# A nanobody against a UPF0102 protein, mutant by mutant

The target was UPF0102 protein SAMN04515656_102210 from Bacillota, possibly a single domain of it: MSKKENKKKGDWGEGQALDILMGKGHCLLAKNYRCKMGEVDLITRLGDTIVFTEVKYRSGLAYGTPGQAVDYRKQRHIVNTALCYIKQKHLFQENVRFDVIELLDSKEGLVANHIENAFLMAF

The starting binder was a 114-residue nanobody: QVQLVESGGGLVQAEGSLRLSCLVSGDVPNYLAVGWYRQAPGKQREFVARIFVNSEADYADSVRGRFTISKDNSKKTLYLQMGSLQPEDTAVYYCRLMGSRSYWGQGTQVTVSS

The two are predicted to dock like this:
């Protein structure tokens, strides 16, 4: 795939992920938020919680295959970027949640796996 | 589930010092900050101090210069070193982890006598 086709597929995948989140009651706050510490694909609000979502577009097997965890370095970047956002928007009273949405484009259509609270860390 | 247990509270004379501890146990979710809040009788719970995941610390103006927050990751413990205590610091002190929800401890009483 060309770089243009990969960007278009990525934008489409993020759009599908956002539709899933909005169907669950999320309100969009930001897309592709970036600061010096990293980037986050989707930032939404669900009640009193700010949700930071990483969208993973997977090629391969059918829905139900266990997704790979977001590696530790990527998790750190997402968490540090979330801190940038919380500080910038002065959202210190809110709760924060880190989700992953895995998208698989299969022969039968799009399959999505929404993993809420996807990161667990040692203190 | 994550659990937070505060300890180290007690009765202390004005100008005295006290160190609070918050033991964090269980499955710790991703978080952006851990910190201390306090609630005096008849008042709303208020921010005291927090330490962010990047190790940066933040303090309420009323305690800046008198209190120091720190954590020991190996002991899974958050600390609040309180110095130059005044009667106005009398409150129940709560540990908070800022994660998928606010996770709170049960609190430890600090009473500062004049």
């Amino acid at each position: 795939m060309s770089k243009k086709e990969n960007k278009k597929k990525g934008d489409w995948g993020e759009g599908q992920a956002l539709d899933i989140l909005m169907g669950k009651g999320h309100c969009l706050l930001a897309k592709n938020y970036r600061c010096k510490m990293g980037e986050v694909d989707l930032i939404t609000r669900l009640g009193d919680t700010i949700v930071f979502t990483e969208v993973k577009y997977r090629s391969g097997l059918a829905y139900g295959t266990p997704g790979q965890a977001v590696d530790y370095r990527k998790q750190r970047h997402i968490v540090n970027t979330a801190l940038c956002y919380i500080k910038q928007k002065h959202l210190f009273q809110e709760n924060v949640r880190f989700d992953v949405i895995e998208l698989l484009d299969s022969k039968e259509g799009l399959v999505a796996n929404h993993i809420e609270n996807a990161f667990l860390m040692a203190f | 589930q994550v659990q937070l247990v505060e300890s180290g509270g007690g009765l202390v004379q004005a100008e005295g010092s006290l160190r609070l501890s918050c033991l964090v146990s269980g499955d710790v979710p991703n978080y952006l900050a851990v910190g201390w809040y306090r609630q005096a009788p008849g008042k709303q719970r208020e921010f005291v101090a927090r330490i962010f995941v990047n190790s940066e610390a933040d303090y309420a103006d009323s305690v800046r210069g008198r209190f120091t927050i720190s954590k020991d990751n190996s002991k899974k413990t958050l600390y609040l070193q309180m110095g130059s205590l005044q009667p106005e610091d009398t409150a129940v002190y709560y540990c908070r982890l800022m994660g998928s929800r606010s996770y709170w401890g049960q609190g430890t009483q600090v009473t500062v006598s004049s």

The site on the target took in a helix face (Val79, Leu83, Ile86, Lys87), the loop from Leu91 to Glu94, a strand carrying Asn95, Val96 and Phe98, and the tail ending in Phe123. Residues are numbered sequentially along each chain, not by an antibody scheme. Every structure, and every gain, loss or tie in binding, was computed rather than measured. Each mutant was made from the running best and compared with it.

## The target's strand and the Phe92 loop

The first mutant was S100A, in CDR3. The binder's Ser100 made a backbone-to-backbone hydrogen bond with the target's Val96 and lay against Arg97. Predicted binding was essentially unchanged, so the starting design remained the running best. Alanine kept the backbone bond without the Arg97 contact, suggesting that the serine hydroxyl contributed little.

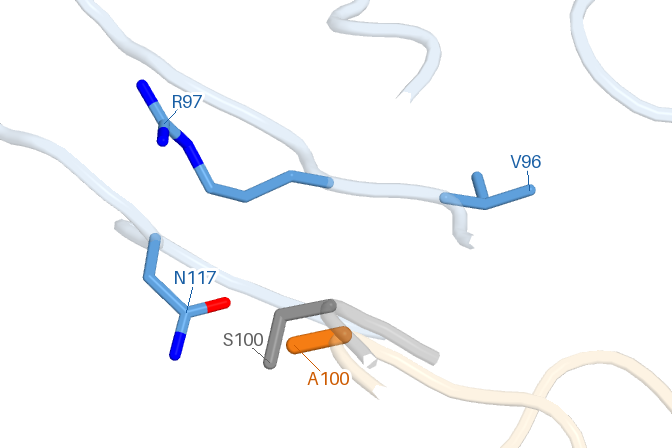
S100A beside the target's Val96, Arg97 and Asn117, with the old side chain in gray, the new one in orange and target residues in blue. Dashes in these pictures mark polar contacts in a single prediction; the discussion ignores those that don't recur across predictions.

Next came A33M in CDR1, where the binder's Ala33 had no consistent contact with the target. This mutation was expected to enhance affinity, and it was carried forward. Met33 reached the target's Phe92. Its long, flexible, nonpolar side chain probably filled space beside the ring that a methyl group had left empty.

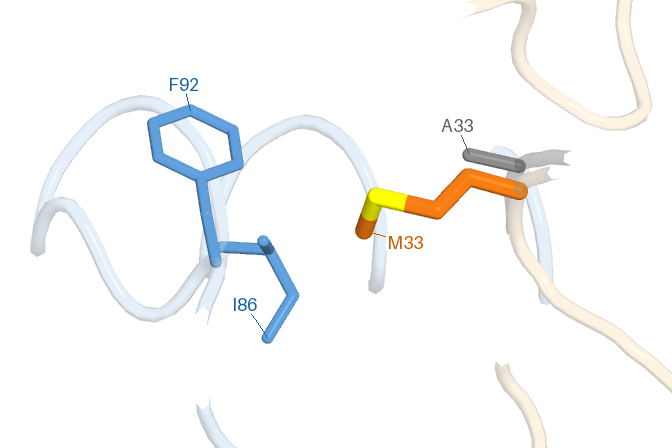
A33M with the target's Ile86 and Phe92.

S100A was then repeated with Met33 in place, where the binder's Ser100 made only its backbone bond to the target's Val96. Predicted binding again stayed about level, and serine was retained. Alanine formed the same bond, as one would expect of an interaction that uses main-chain atoms.

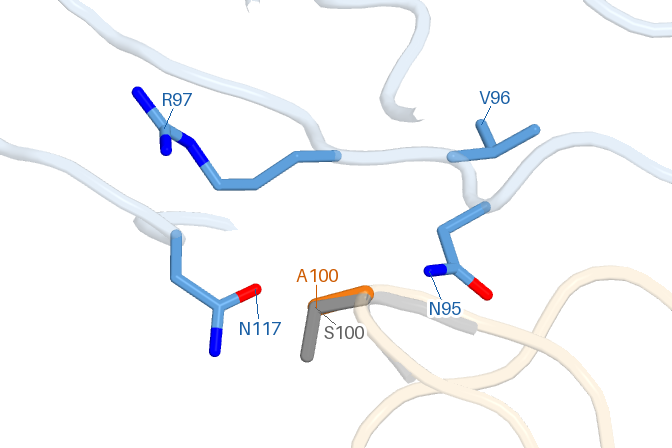
S100A with the target's Asn95, Val96, Arg97 and Asn117.

M98I changed a CDR3 methionine that rested on the target's Phe92 and Glu94. Predicted binding was much stronger, and this mutant became the running best. Ile98 packed against the target's Gln93 instead, and the binder's Tyr37 and Arg96 gained hydrogen bonds to that glutamine. Isoleucine is stiffer than methionine and favors extended backbones, so it may have steadied CDR3 while letting the target's loop settle into a better fit.

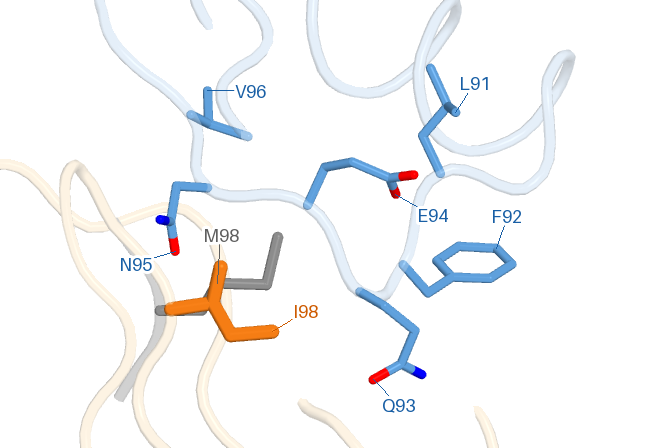
M98I beside the target's stretch from Leu91 to Val96.

S100F put an aromatic ring on the binder position whose backbone bonded to the target's Val96. It was predicted to impair binding and was dropped. Phe100 kept the bond and added contacts with the target's Arg97 and Asn117, but the binder's Tyr31 left Met121 and its Tyr37 lost the bond to Gln93. Since alanine had been tolerated, bulk was the likely problem, with the ring nudging the rest of the interface out of place.

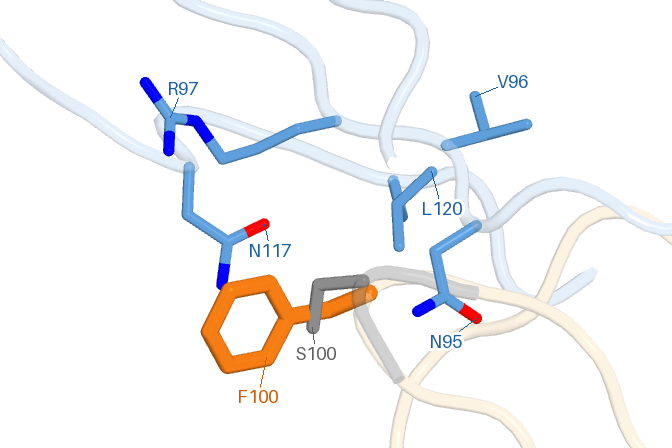
S100F with the target's Asn95, Val96, Arg97, Asn117 and Leu120.

## The helix face and the strand edge

In CDR2, F52K replaced a phenylalanine that lay across the target's Leu83, Lys87 and Phe92. Predicted binding was greatly reduced, and Phe52 stayed. Lys52 touched only Leu83, and the salt bridge from the binder's Glu56 to Lys87 disappeared. New contacts from the binder's Ser100 and Ser102 to the target's strand did not compensate. Losing the ring probably left a hydrophobic surface poorly covered, and a positive charge near Lys87 may have added to the cost.

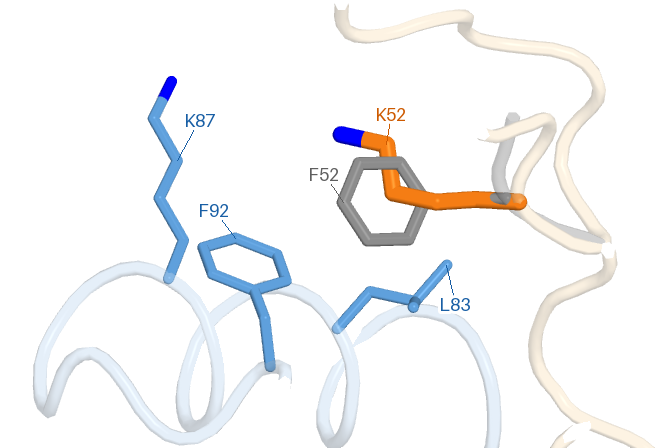
F52K with the target's Leu83, Lys87 and Phe92.

Further along CDR2, N54Y changed an asparagine that touched the target's Leu83. Predicted binding was about the same, and the running best stood. Tyr54 lay against the target's Arg76, Val79 and Asn80 instead. The binder's Tyr31 gained a backbone bond with the target's Met121, while its Val53 lost contact with that residue. The gains and losses seemed to cancel.

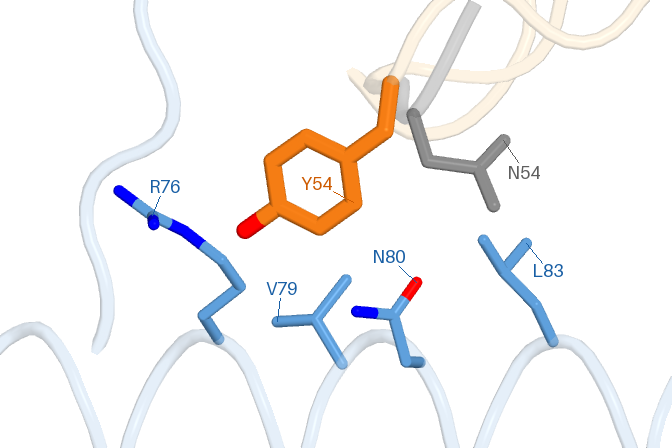
N54Y with the target's Arg76, Val79, Asn80 and Leu83.

S102Y altered the CDR3 serine whose backbone hydrogen-bonded to the target's Asn95. The mutation was predicted to diminish binding sharply and was discarded. Tyr102 preserved the bond and also packed on Asn95, so the contacts did not explain the drop. A large ring may simply have been hard to accommodate at this polar edge.

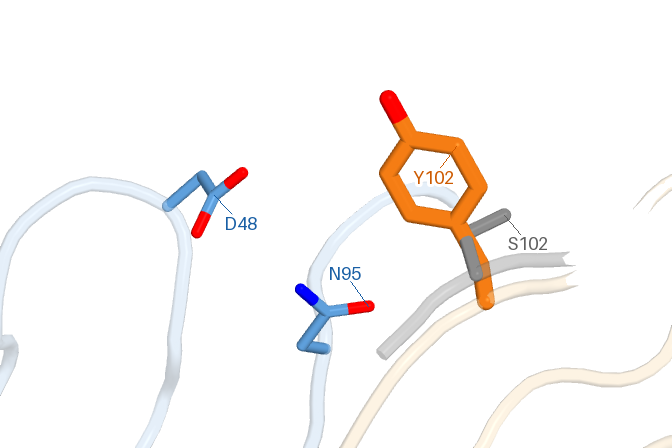
S102Y with the target's Asp48 and Asn95.

## The patch around Leu83 and Phe98

L32Q changed the CDR1 leucine that sat among the target's Leu83, Ile86, Val96 and Phe98. Predicted binding was far weaker, so the running best kept leucine. In a shifted pose, Gln32 touched the target's Arg97 and Phe98 and hydrogen-bonded to Asn117, while the binder's Tyr37 lost its bond to Gln93. Burying an amide among nonpolar side chains is costly, which probably explains why the glutamine abandoned most of the patch.

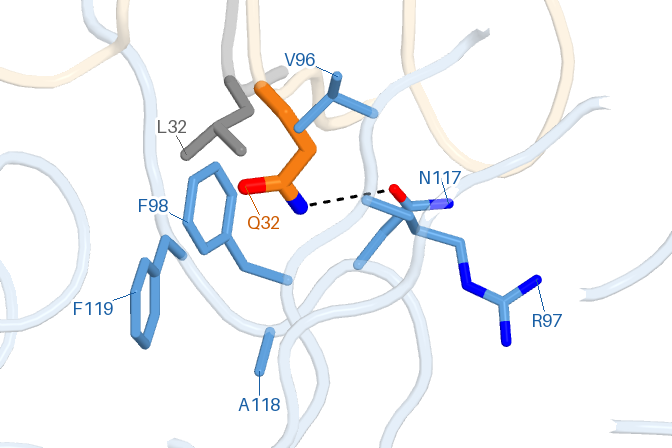
L32Q with the target's Val96 to Phe98 and Asn117 to Phe119, the old binder overlaid on the new pose.

N54L returned to the CDR2 asparagine beside the target's Leu83. This mutation was expected to reduce affinity and was not kept. Leu54 contacted the target's Arg76, Val79 and Met121, while the binder's Tyr37 lost Gln93 and its Lys76 lost Phe123. Size alone could not be blamed, because the larger tyrosine had been tolerated. Perhaps this partly polar spot preferred a side chain with a polar group, though the contacts did not settle it.

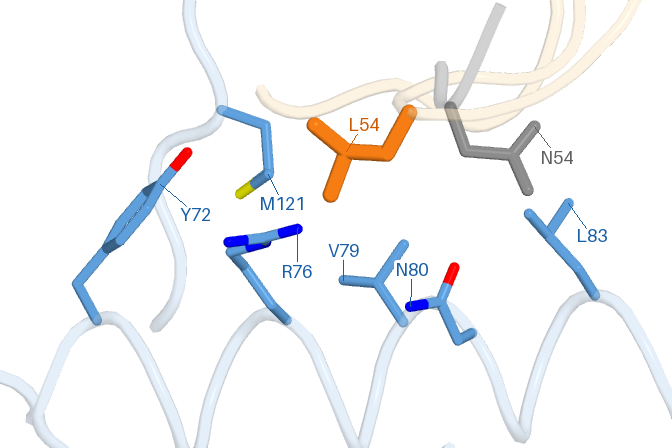
N54L with the target's Tyr72, Arg76, Val79, Asn80, Leu83 and Met121.

L32I swapped the binder's leucine for its isomer, against the target's Leu83, Ile86, Val96 and Phe98. Predicted binding was improved, making this the new running best. Ile32 held on to Leu83, Val96 and Phe98 but not Ile86, and the binder's Tyr31 gained a backbone bond with the target's Met121. That bond had also appeared with N54Y to no net benefit, so it was probably not the whole story. Unlike glutamine, isoleucine kept the patch nonpolar, and its branching may have suited the shape of CDR1.

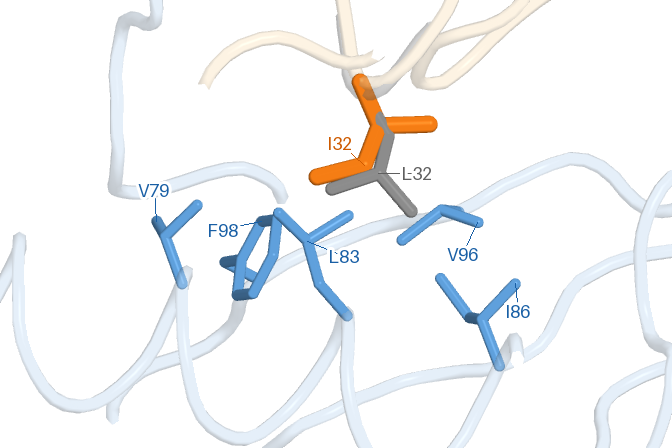
L32I with the target's Val79, Leu83, Ile86, Val96 and Phe98.

## CDR3 along Gln93 to Val96

R96L replaced the binder's Arg96, which hydrogen-bonded to the target's Gln93. Predicted binding was roughly unchanged, and arginine was retained. Leu96 only grazed Gln93, and the bond from the binder's Tyr37 to that residue vanished too. These hydrogen bonds therefore seemed to be worth little, perhaps because water could replace them. That made them a doubtful explanation for the earlier effect of M98I.

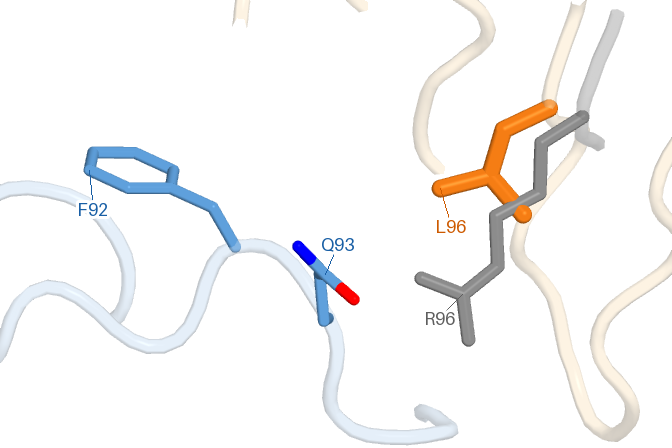
R96L with the target's Phe92 and Gln93.

R101K exchanged one positive side chain for another at a binder position that hardly reached the target's Asn95. Predicted binding held steady, and the running best stayed as it was. Lys101 was just as marginal, so a conservative swap here presumably had little to disturb.

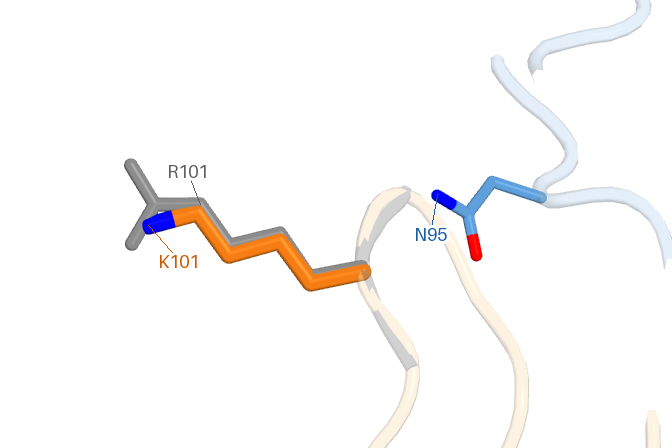
R101K with the target's Asn95.

G99I added a branched side chain to the binder's Gly99, whose backbone paired with that of the target's Val96. It was predicted to impair binding severely and was set aside. The mutant could not be docked with confidence, so there were no reliable new contacts to read. The close approach of the backbones may have left no room for a side chain, or CDR3 may have needed a conformation that glycine adopts most easily.

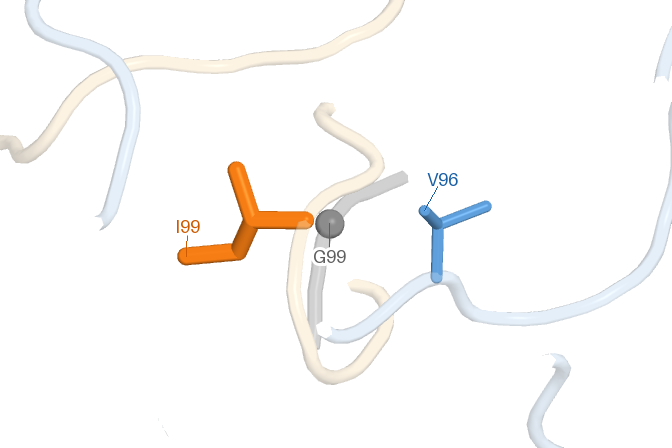
G99I with the target's Val96.

## Around Phe92 and the adjoining strand

F52V put a small hydrophobic residue in place of the CDR2 ring that covered the target's Leu83, Lys87 and Phe92. Predicted binding was much weaker, and the mutation was dropped. Val52 reached only Leu83. The binder's Arg96 gained a bond to the target's Gln93 backbone, but its Tyr31 lost the Met121 bond, its Val34 left Phe123 and its Asn54 left Leu83. Valine and lysine had both fared badly, which pointed to the ring's broad reach from helix to loop as the feature that mattered.

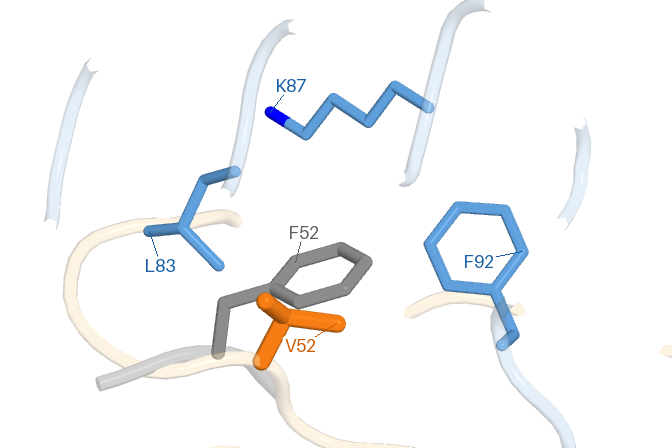
F52V with the target's Leu83, Lys87 and Phe92.

R50I changed the CDR2 arginine that leaned on the target's Phe92. It was expected to reduce affinity, so Arg50 stayed. Ile50 still touched Phe92, and the binder's Met33 now reached Ile86. The binder's Tyr37 moved its hydrogen bond from Gln93 to the Phe92 backbone while packing on Gln93, and its Val24 and Tyr31 lost contact with Phe123 and Met121, respectively. Arginine's flat, charged end can interact favorably with an aromatic ring, which isoleucine probably could not match.

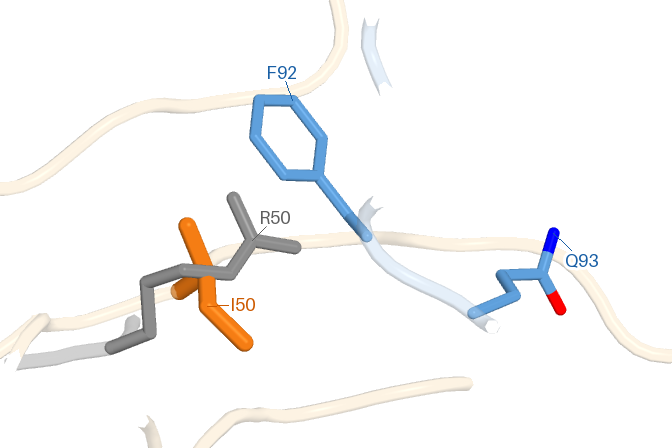
R50I with the target's Phe92 and Gln93.

G99S placed a small polar side chain on the binder's glycine, the backbone partner of the target's Val96. Predicted binding was reduced, and glycine was kept. Ser99 maintained the pairing, and the binder's Arg96 and Ser100 gained contacts with the target's Gln93 backbone and Arg97. However, the binder's Tyr31 lost both its bond and its packing with Met121. Serine cost less than isoleucine had, consistent with a tight spot where the penalty grew with size.

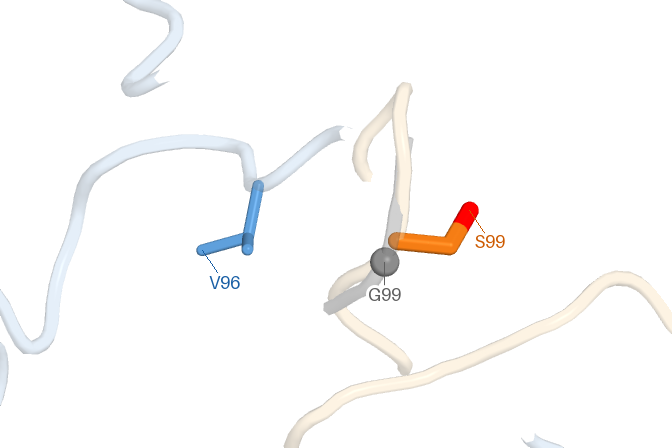
G99S with the target's Val96.

## What the target wants from a binder

The best design combined L32I, A33M and M98I, and its predicted binding was far stronger than that of the starting nanobody: QVQLVESGGGLVQAEGSLRLSCLVSGDVPNYIMVGWYRQAPGKQREFVARIFVNSEADYADSVRGRFTISKDNSKKTLYLQMGSLQPEDTAVYYCRLIGSRSYWGQGTQVTVSS

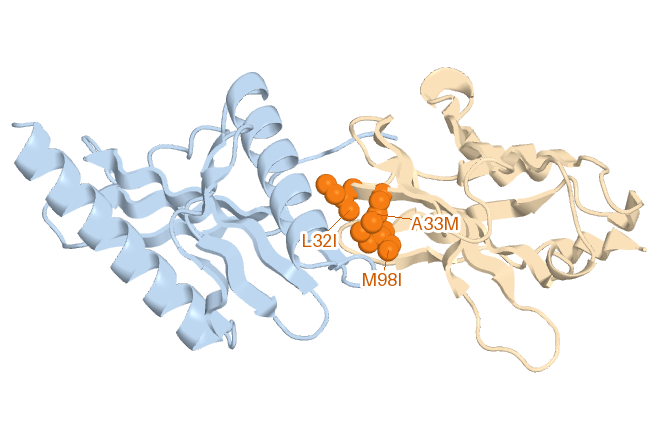
The final complex, with the target in pale blue, the binder in pale orange and the side chains that differ from the start as orange spheres.

The predictions favored shaped hydrophobic cover for the target's helix face and Phe92. On the binder, that meant isoleucine at 32 against Leu83, Val96 and Phe98, methionine at 33 and arginine at 50 against Phe92, and phenylalanine at 52 spanning helix and loop. Along the target's strand, they favored backbone pairing through Gly99, serine or alanine at 100 and serine at 102, with isoleucine at 98 beside Gln93.

The binder's Val24, Tyr31, Val34, Lys71 and Asn73 surrounded the target's Phe123, and its Glu56 paired with Lys87, but none of these was mutated, so their importance remained untested. Binder positions 96 and 101 tolerated the substitutions tried, and 54 accepted tyrosine but not leucine.

The changes to avoid, according to the predictions, were a polar residue at binder position 32, loss of the ring at 52 or the arginine at 50, a side chain at 99, and aromatic bulk at 100 or 102. Extra contacts at a mutated position were a poor guide on their own, since they often came with losses elsewhere in the interface.